The target is the cell fate regulator YmcA from Vagococcus, or possibly one domain of it: MEQTVEAALQDLLAELAENPIIIAYKAIEDQAKNHPKLLEIAEAIKHEQKQAVKFAHYGKPIAEREAIKKADVLMKEFEEHPLVVTYRQRLIEANDLLQYVTNLVEKEVNIQLALKFENALNLQDKEN

Our starting binder is a 70-residue minibinder: MEEDKSLWELFVEAAEILAEIKEEPEPSPETLERRQRRFERIKRGLANPNKRKNSRGSFWRVMAGEDEEQ

Every structure and outcome here is computed, so better and worse refer to predictions and never to measured affinities.

We begin with P49I+M63F+A64L, and this variant, set against the starting binder, is predicted to bind more strongly. The binder shifts its pose. Its new Phe63 keeps methionine's packing on target Phe78 and Tyr87, and trades Val84 and Arg88 for Ala32 and Leu38. Binder Leu64 lies against target Ala42, Glu43 and Lys46, whereas alanine hardly reached the target. Fuller hydrophobic packing may be the reason. This becomes the parent sequence, the best so far, on which we build.

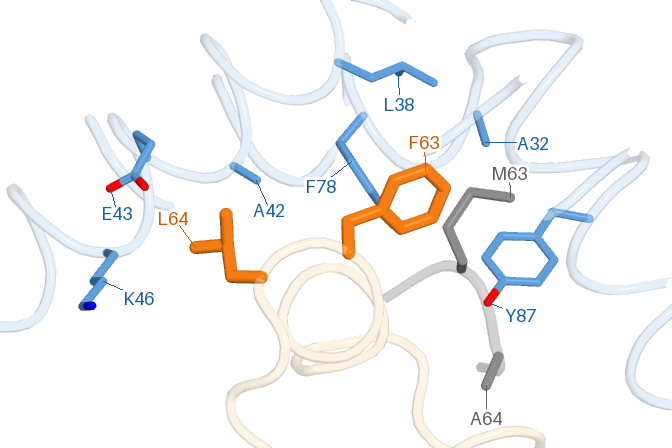
M63F and A64L near target Leu38, Ala42, Phe78 and Tyr87, with old side chains in gray, new ones in orange and target residues in blue. Dashes in these pictures mark polar contacts in a single prediction; only those that persist from model to model count as bonds in the text.

The predicted effect of F63E+L64D+E66D, judged against the parent sequence, is a reduction in binding. Glutamate at binder position 63 abandons the ring's contacts, Asp64 only grazes target Lys46, and the shorter Asp66 loses the salt bridge to that lysine. Carboxylates are costly to bury, which probably makes them poor replacements for the hydrophobic pair.

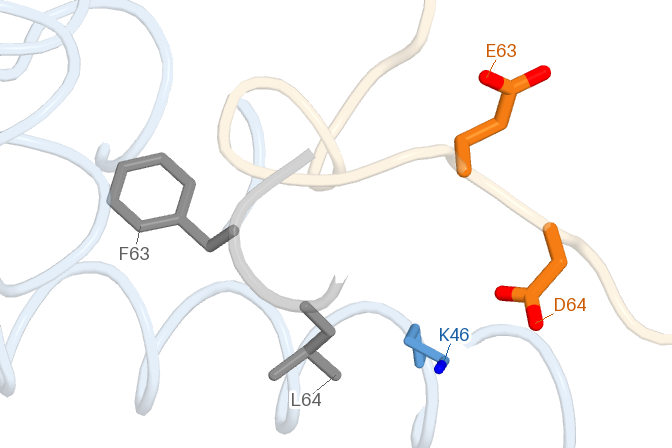
F63E and L64D, with target Lys46.

With A15F+F63R, predicted binding worsens sharply. Binder Ala15 had rested on target Leu12 and Leu13, and Phe63 in a largely nonpolar pocket. The variant cannot be placed reliably, so crowding at 15 or buried charge at 63 remain guesses.

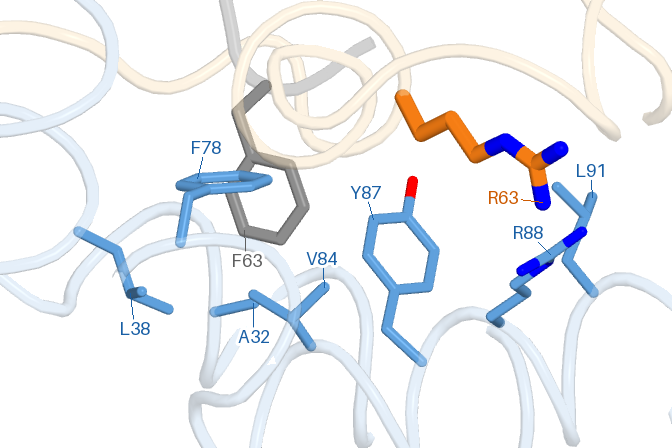
F63R laid onto the parent's pose, among target Ala32, Leu38, Phe78 and Tyr87.

The P27A+R35Q variant is a weaker predicted binder than the parent sequence. Both substitutions let go of target Gln112: the loop proline had packed against it, and the arginine in binder helix 2 had hydrogen-bonded to it. Removing proline may also loosen the loop.

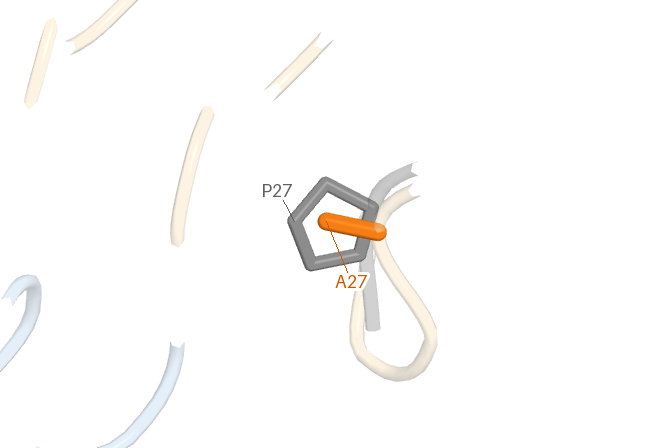
P27A, with no target residue near enough to draw.

For E24D+K53A, the computed effect on binding is an improvement. Either acid at binder position 24 only brushes target Gln112. Binder Ala53 keeps the backbone hydrogen bond to target Arg88 and the packing on Leu91 and Ile92, but gives up lysine's contact with Asn95 and salt bridge with Asp96. The contacts don't explain the gain. Both substitutions carry forward.

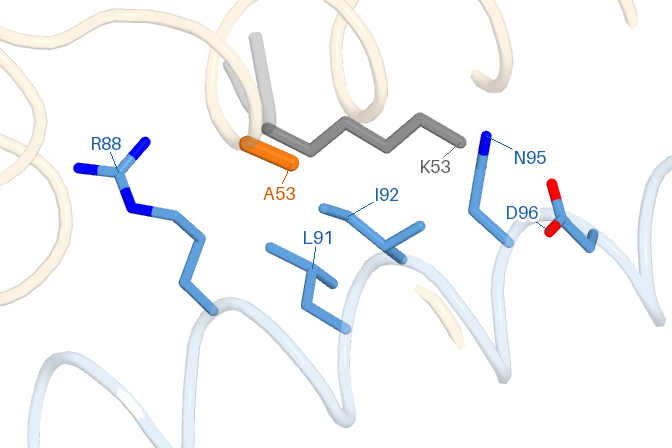
K53A beside target Arg88, Leu91, Ile92 and Asp96.

Predicted binding with A15L+G45A+N54H improves greatly. In binder helix 1, Ala15 touched target Leu12 and Leu13, while leucine spans Leu9, Leu12 and Val105. In helix 2, His54 packs against target Ile92, which asparagine only skimmed, and position 45 stays out of steady contact. Filling hydrophobic space at 15 is a plausible cause, though this design doesn't isolate it. All three join the parent sequence.

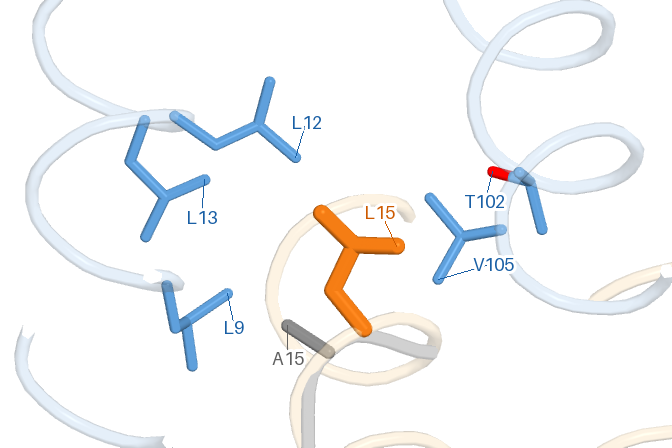
A15L among target Leu9, Leu12, Leu13 and Val105.

The G57Q+F59K variant is expected to bind more weakly than the parent sequence. The binder's loop loses the backbone hydrogen bond from Gly57 to target Glu79. In helix 3, Phe59 had covered target Val84, Tyr87, Arg88 and Leu91. Lysine retains only Arg88, where the two positive charges presumably repel.

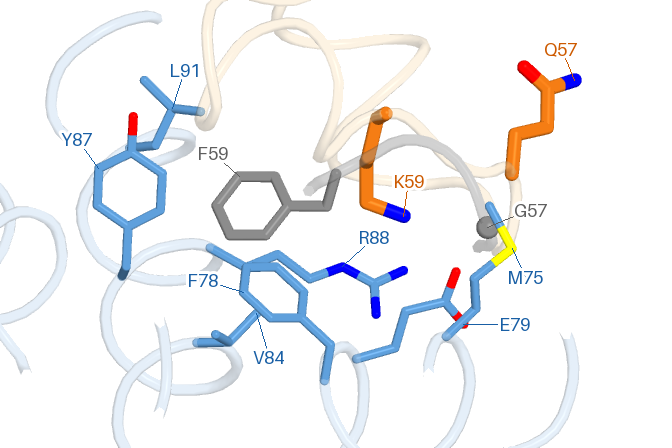
F59K and G57Q near target Glu79, Val84, Tyr87 and Arg88.

The effect of A19T+A47G on predicted binding is roughly neutral. Binder Thr19 makes firmer contact with target Val5 than alanine did, and position 47 remains just within reach of target Gln99. We keep the parent sequence.

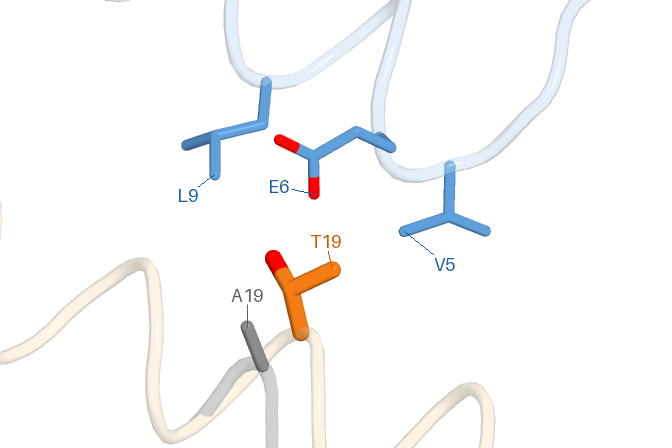
A19T beside target Val5, Glu6 and Leu9.

With F11V+L15P+L64F, modelled binding worsens greatly, and no trustworthy pose emerges. In the parent sequence, Phe11 packs against target Leu13, Leu16, Leu98 and Val101, with binder Leu15 one turn along. Valine offers less surface and a mid-helix proline disrupts backbone hydrogen bonding, so helix 1 may be compromised. The larger ring at 64 can't be judged separately.

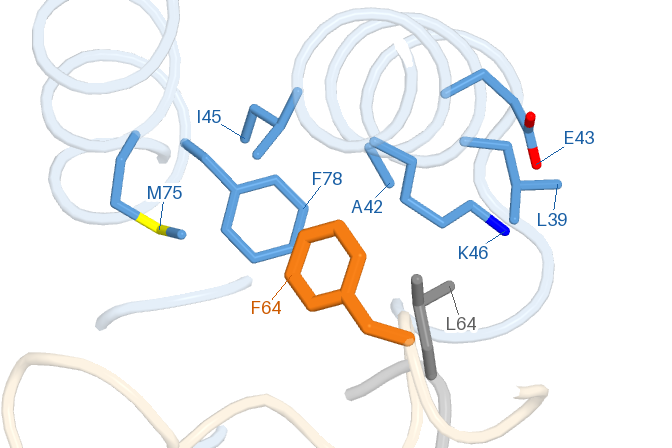
L64F near target Ala42, Glu43 and Lys46.

The L7A+F11W+L46Q variant is a far weaker predicted binder. Binder Leu7 touched target Tyr25, Leu91, Ala94, Asn95 and Leu98, and alanine keeps only Tyr25. Binder Trp11 picks up target Ile22 but loses Leu13 and Val101. Binder Gln46 adds a hydrogen bond to target Thr102, apparently too little to repay the lost packing.

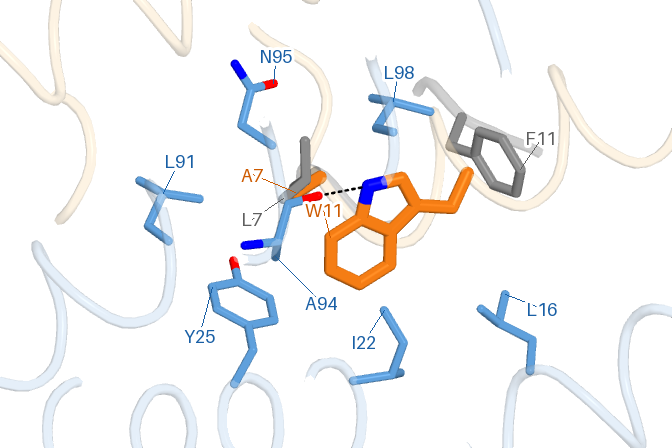
F11W and L7A with target Leu16, Ile22, Tyr25 and Leu98.

The computed effect of F11M+I49P is a large reduction in binding. Binder Met11 loses the ring's contact with target Leu13. Proline, back at position 49, touches target Ile92 and Asn95 in place of Leu91, and the pose shifts. Either the missing ring or a strained helix 2 could be responsible.

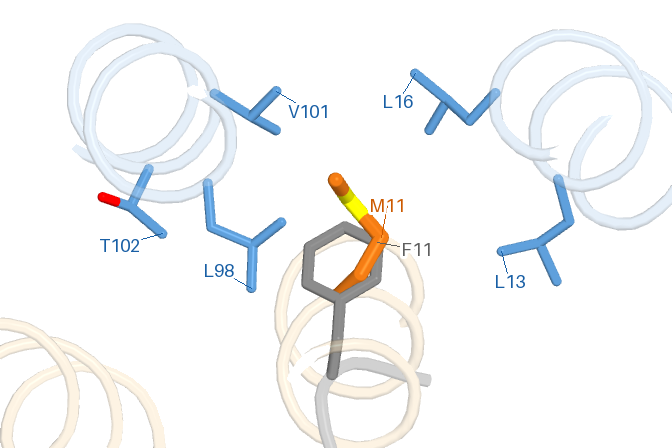
F11M among target Leu13, Leu16, Leu98 and Val101.

Binding with L15S+L46A+F59Y is predicted to worsen. Binder Ser15 holds target Leu12 but releases Leu9 and Val105, Ala46 exchanges target Gln99 for Leu98, and Tyr59 loses target Val84 and Leu91. The nonpolar surfaces facing positions 15 and 59 may have little use for hydroxyl groups.

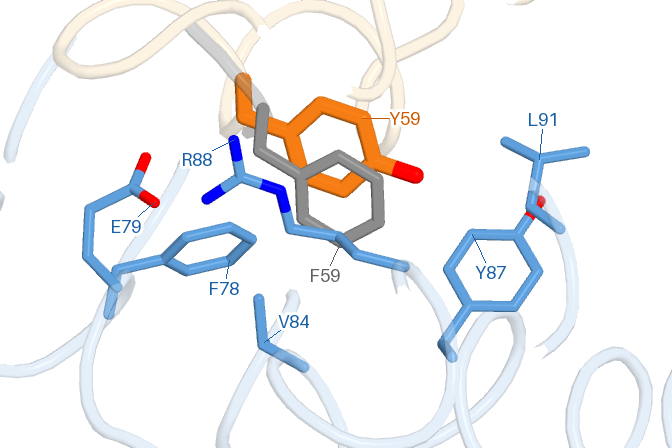
F59Y near target Val84, Tyr87, Arg88 and Leu91.

The L18M+A19I+A53V variant, set against the parent sequence, is modelled as a much weaker binder. Locally, Ile19 gains packing on target Val5 and Leu9, Val53 adds target Leu91, and Met18 drops target Glu106. That hardly explains so large a loss, although nearby binder Phe11 also slips off target Leu13, and binder Leu15 off target Val105.

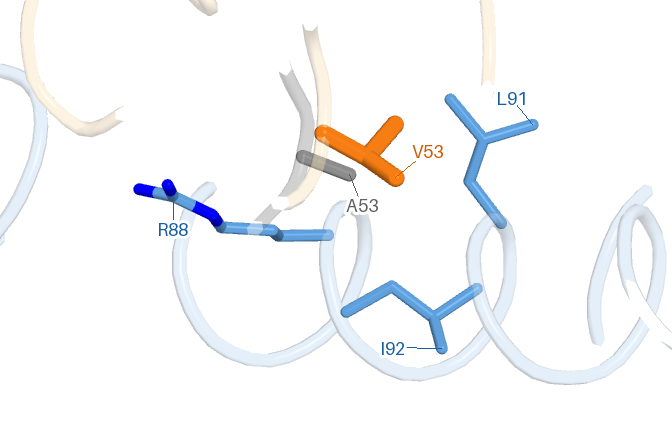
A53V beside target Arg88, Leu91 and Ile92.

For F11L+K43R+A53L, the predicted effect is a steep reduction in binding. Binder Leu11 reaches target Ile22 in place of Leu13, and Arg43 fails to keep lysine's salt bridge with target Glu106, despite having the same charge. Binder Leu53 adds target Leu91 and Asn95, so extra contact at one site is no guarantee of a better design.

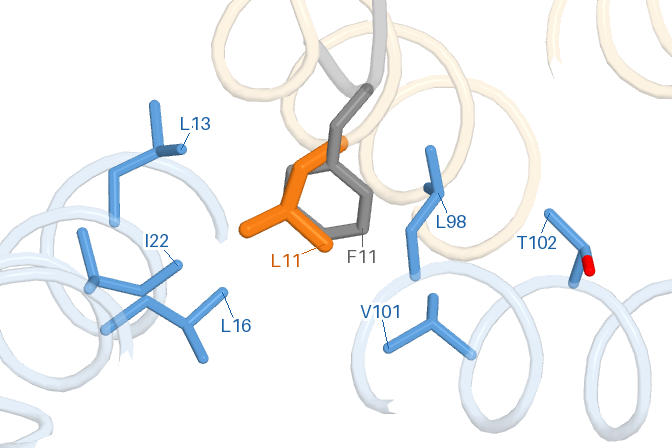
F11L among target Leu13, Leu16, Ile22 and Leu98.

With L7E+N50A, computed binding worsens markedly. Binder Glu7 hydrogen-bonds to target Asn95 but forfeits leucine's packing on Tyr25, Leu91 and Ala94. Alanine at 50 removes the hydrogen bond to target Asp96. Both losses may matter.

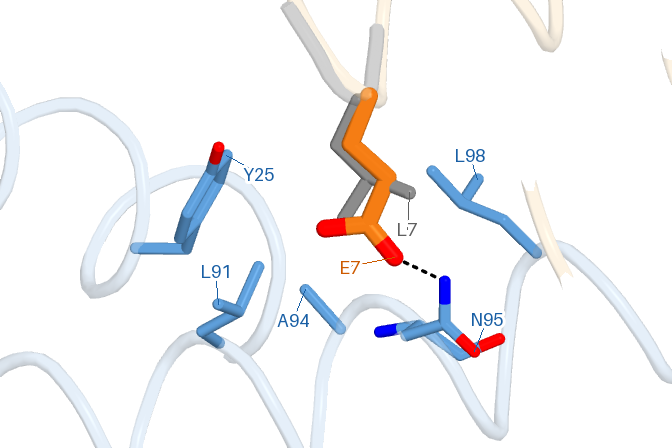
L7E near target Tyr25, Leu91, Asn95 and Leu98.

The F11L+K22E variant is predicted to bind more weakly than the parent sequence. Leucine at 11 again misses target Leu13. Reversing the charge at binder position 22 removes packing on target Val5 and a hydrogen bond to Gln112, so helix 1 plausibly loses grip in both places.

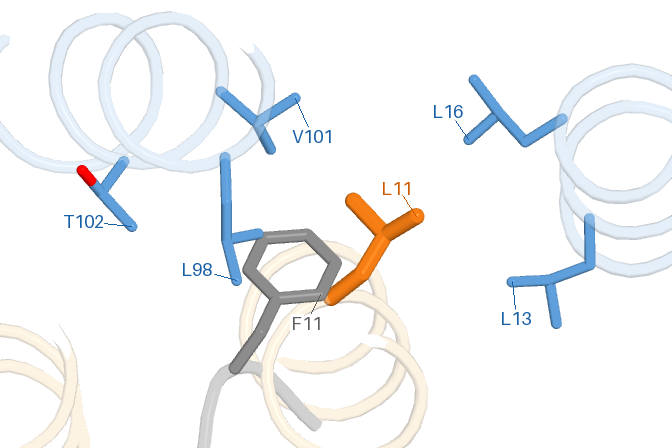
F11L with target Leu13, Leu16, Leu98 and Val101.

The modelled effect of L7P+A19K is an improvement in binding. Binder Pro7 retains target Tyr25, Leu91 and Asn95 while releasing Ala94 and Leu98, and it sits near the start of helix 1, where proline is usually easier to accommodate. Where Ala19 made only glancing contact, lysine lies along target Glu6 and Leu9 and forms a salt bridge with Glu6. That pairing may drive the gain, and both substitutions enter the parent sequence.

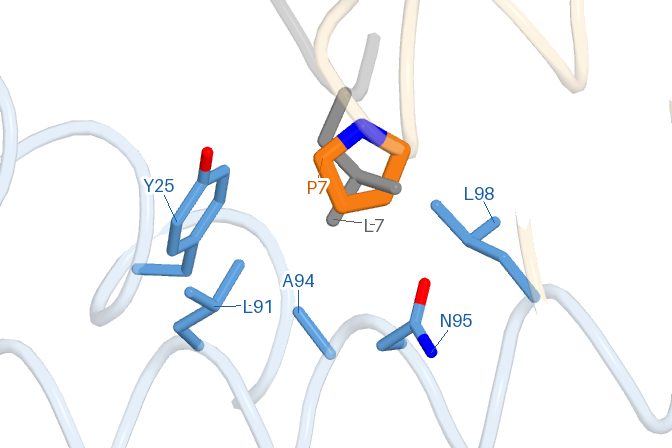
L7P beside target Tyr25, Leu91 and Asn95.

Predicted binding with F11V+D24N+F39W worsens greatly. Of the target residues around Phe11, valine reaches only Leu98. Binder Asn24 loses the backbone hydrogen bond that Asp24 now makes to target Lys116, and Trp39 keeps target Thr102, Val105 and Glu106 but drops Val109. The underfilled pocket at 11 is a likely contributor.

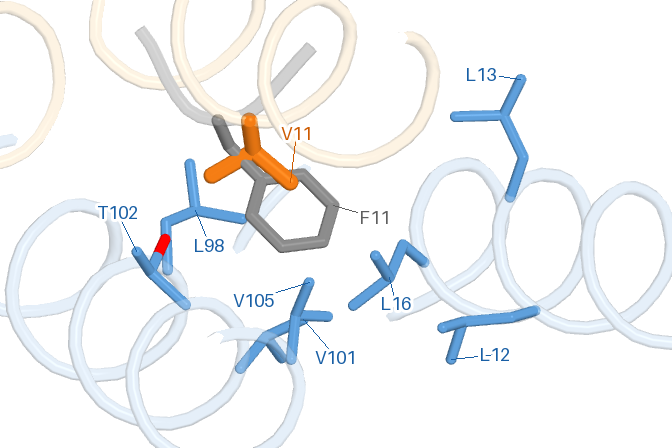
F11V among target Leu13, Leu16, Leu98 and Val101.

The L46M+V62L variant is a stronger predicted binder than the parent sequence. Binder Met46 preserves the backbone hydrogen bond to target Asn95 and the packing on Gln99 and Thr102, and its longer, flexible chain also reaches Leu98. Position 62 scarcely meets target Lys33 and Leu91 with either residue, which suggests, without proving, that methionine matters more. We keep both.

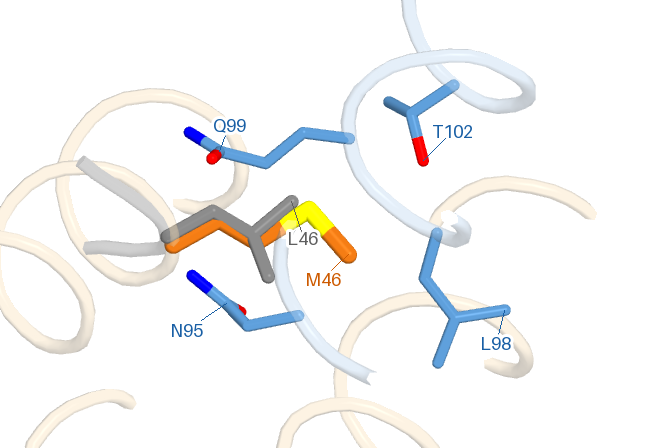
L46M with target Asn95, Leu98, Gln99 and Thr102.

That gives the best design overall, L7P+A15L+A19K+E24D+G45A+L46M+P49I+K53A+N54H+V62L+M63F+A64L, which has a confidently modelled interface and is predicted to bind far better than the start: MEEDKSPWELFVEALEILKEIKEDPEPSPETLERRQRRFERIKRAMANINKRAHSRGSFWRLFLGEDEEQ

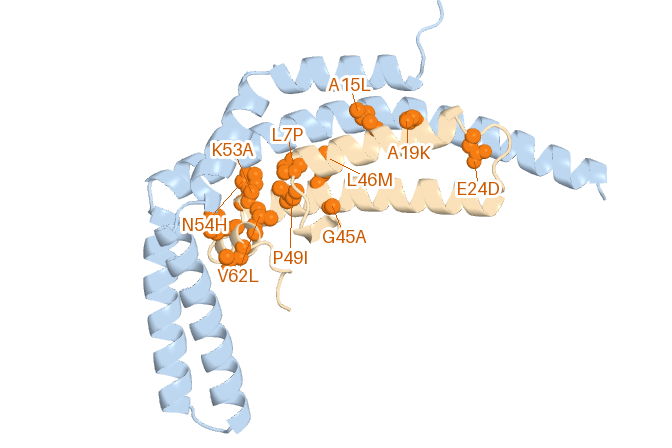
The final complex, with the target in pale blue, the binder in pale orange and the substituted side chains as orange spheres.

So what does this target want? Substitutions always came in groups, so preferences at single positions are inferences. On binder helix 1, the predictions favor a hydrophobic face of Trp8, Phe11, Leu15 and Leu18, set against target Leu9, Leu12, Leu13, Leu16, Leu98, Val101 and Val105. Every design that replaces Phe11 fares worse, whether with valine, leucine, methionine or tryptophan. On helix 2, they favor Phe39, a long nonpolar residue such as methionine at 46, isoleucine at 49 and a small alanine at 53. On helix 3, they favor phenylalanines at 59 and 63 around target Tyr87, accompanied by binder Trp60 and Leu64.

Around that core, the favored designs pair binder Lys19, Lys22 and Lys43 with target Glu6, Glu108 and Glu106, binder Glu66 with target Lys46, and binder Asn50 with target Asp96. They also keep Pro27 and Gly57 in the binder's loops, and accept proline at 7. What the predictions suggest avoiding is charge at binder positions 7, 59, 63 and 64, a small polar residue at 15, and proline within the helices at 15 or 49.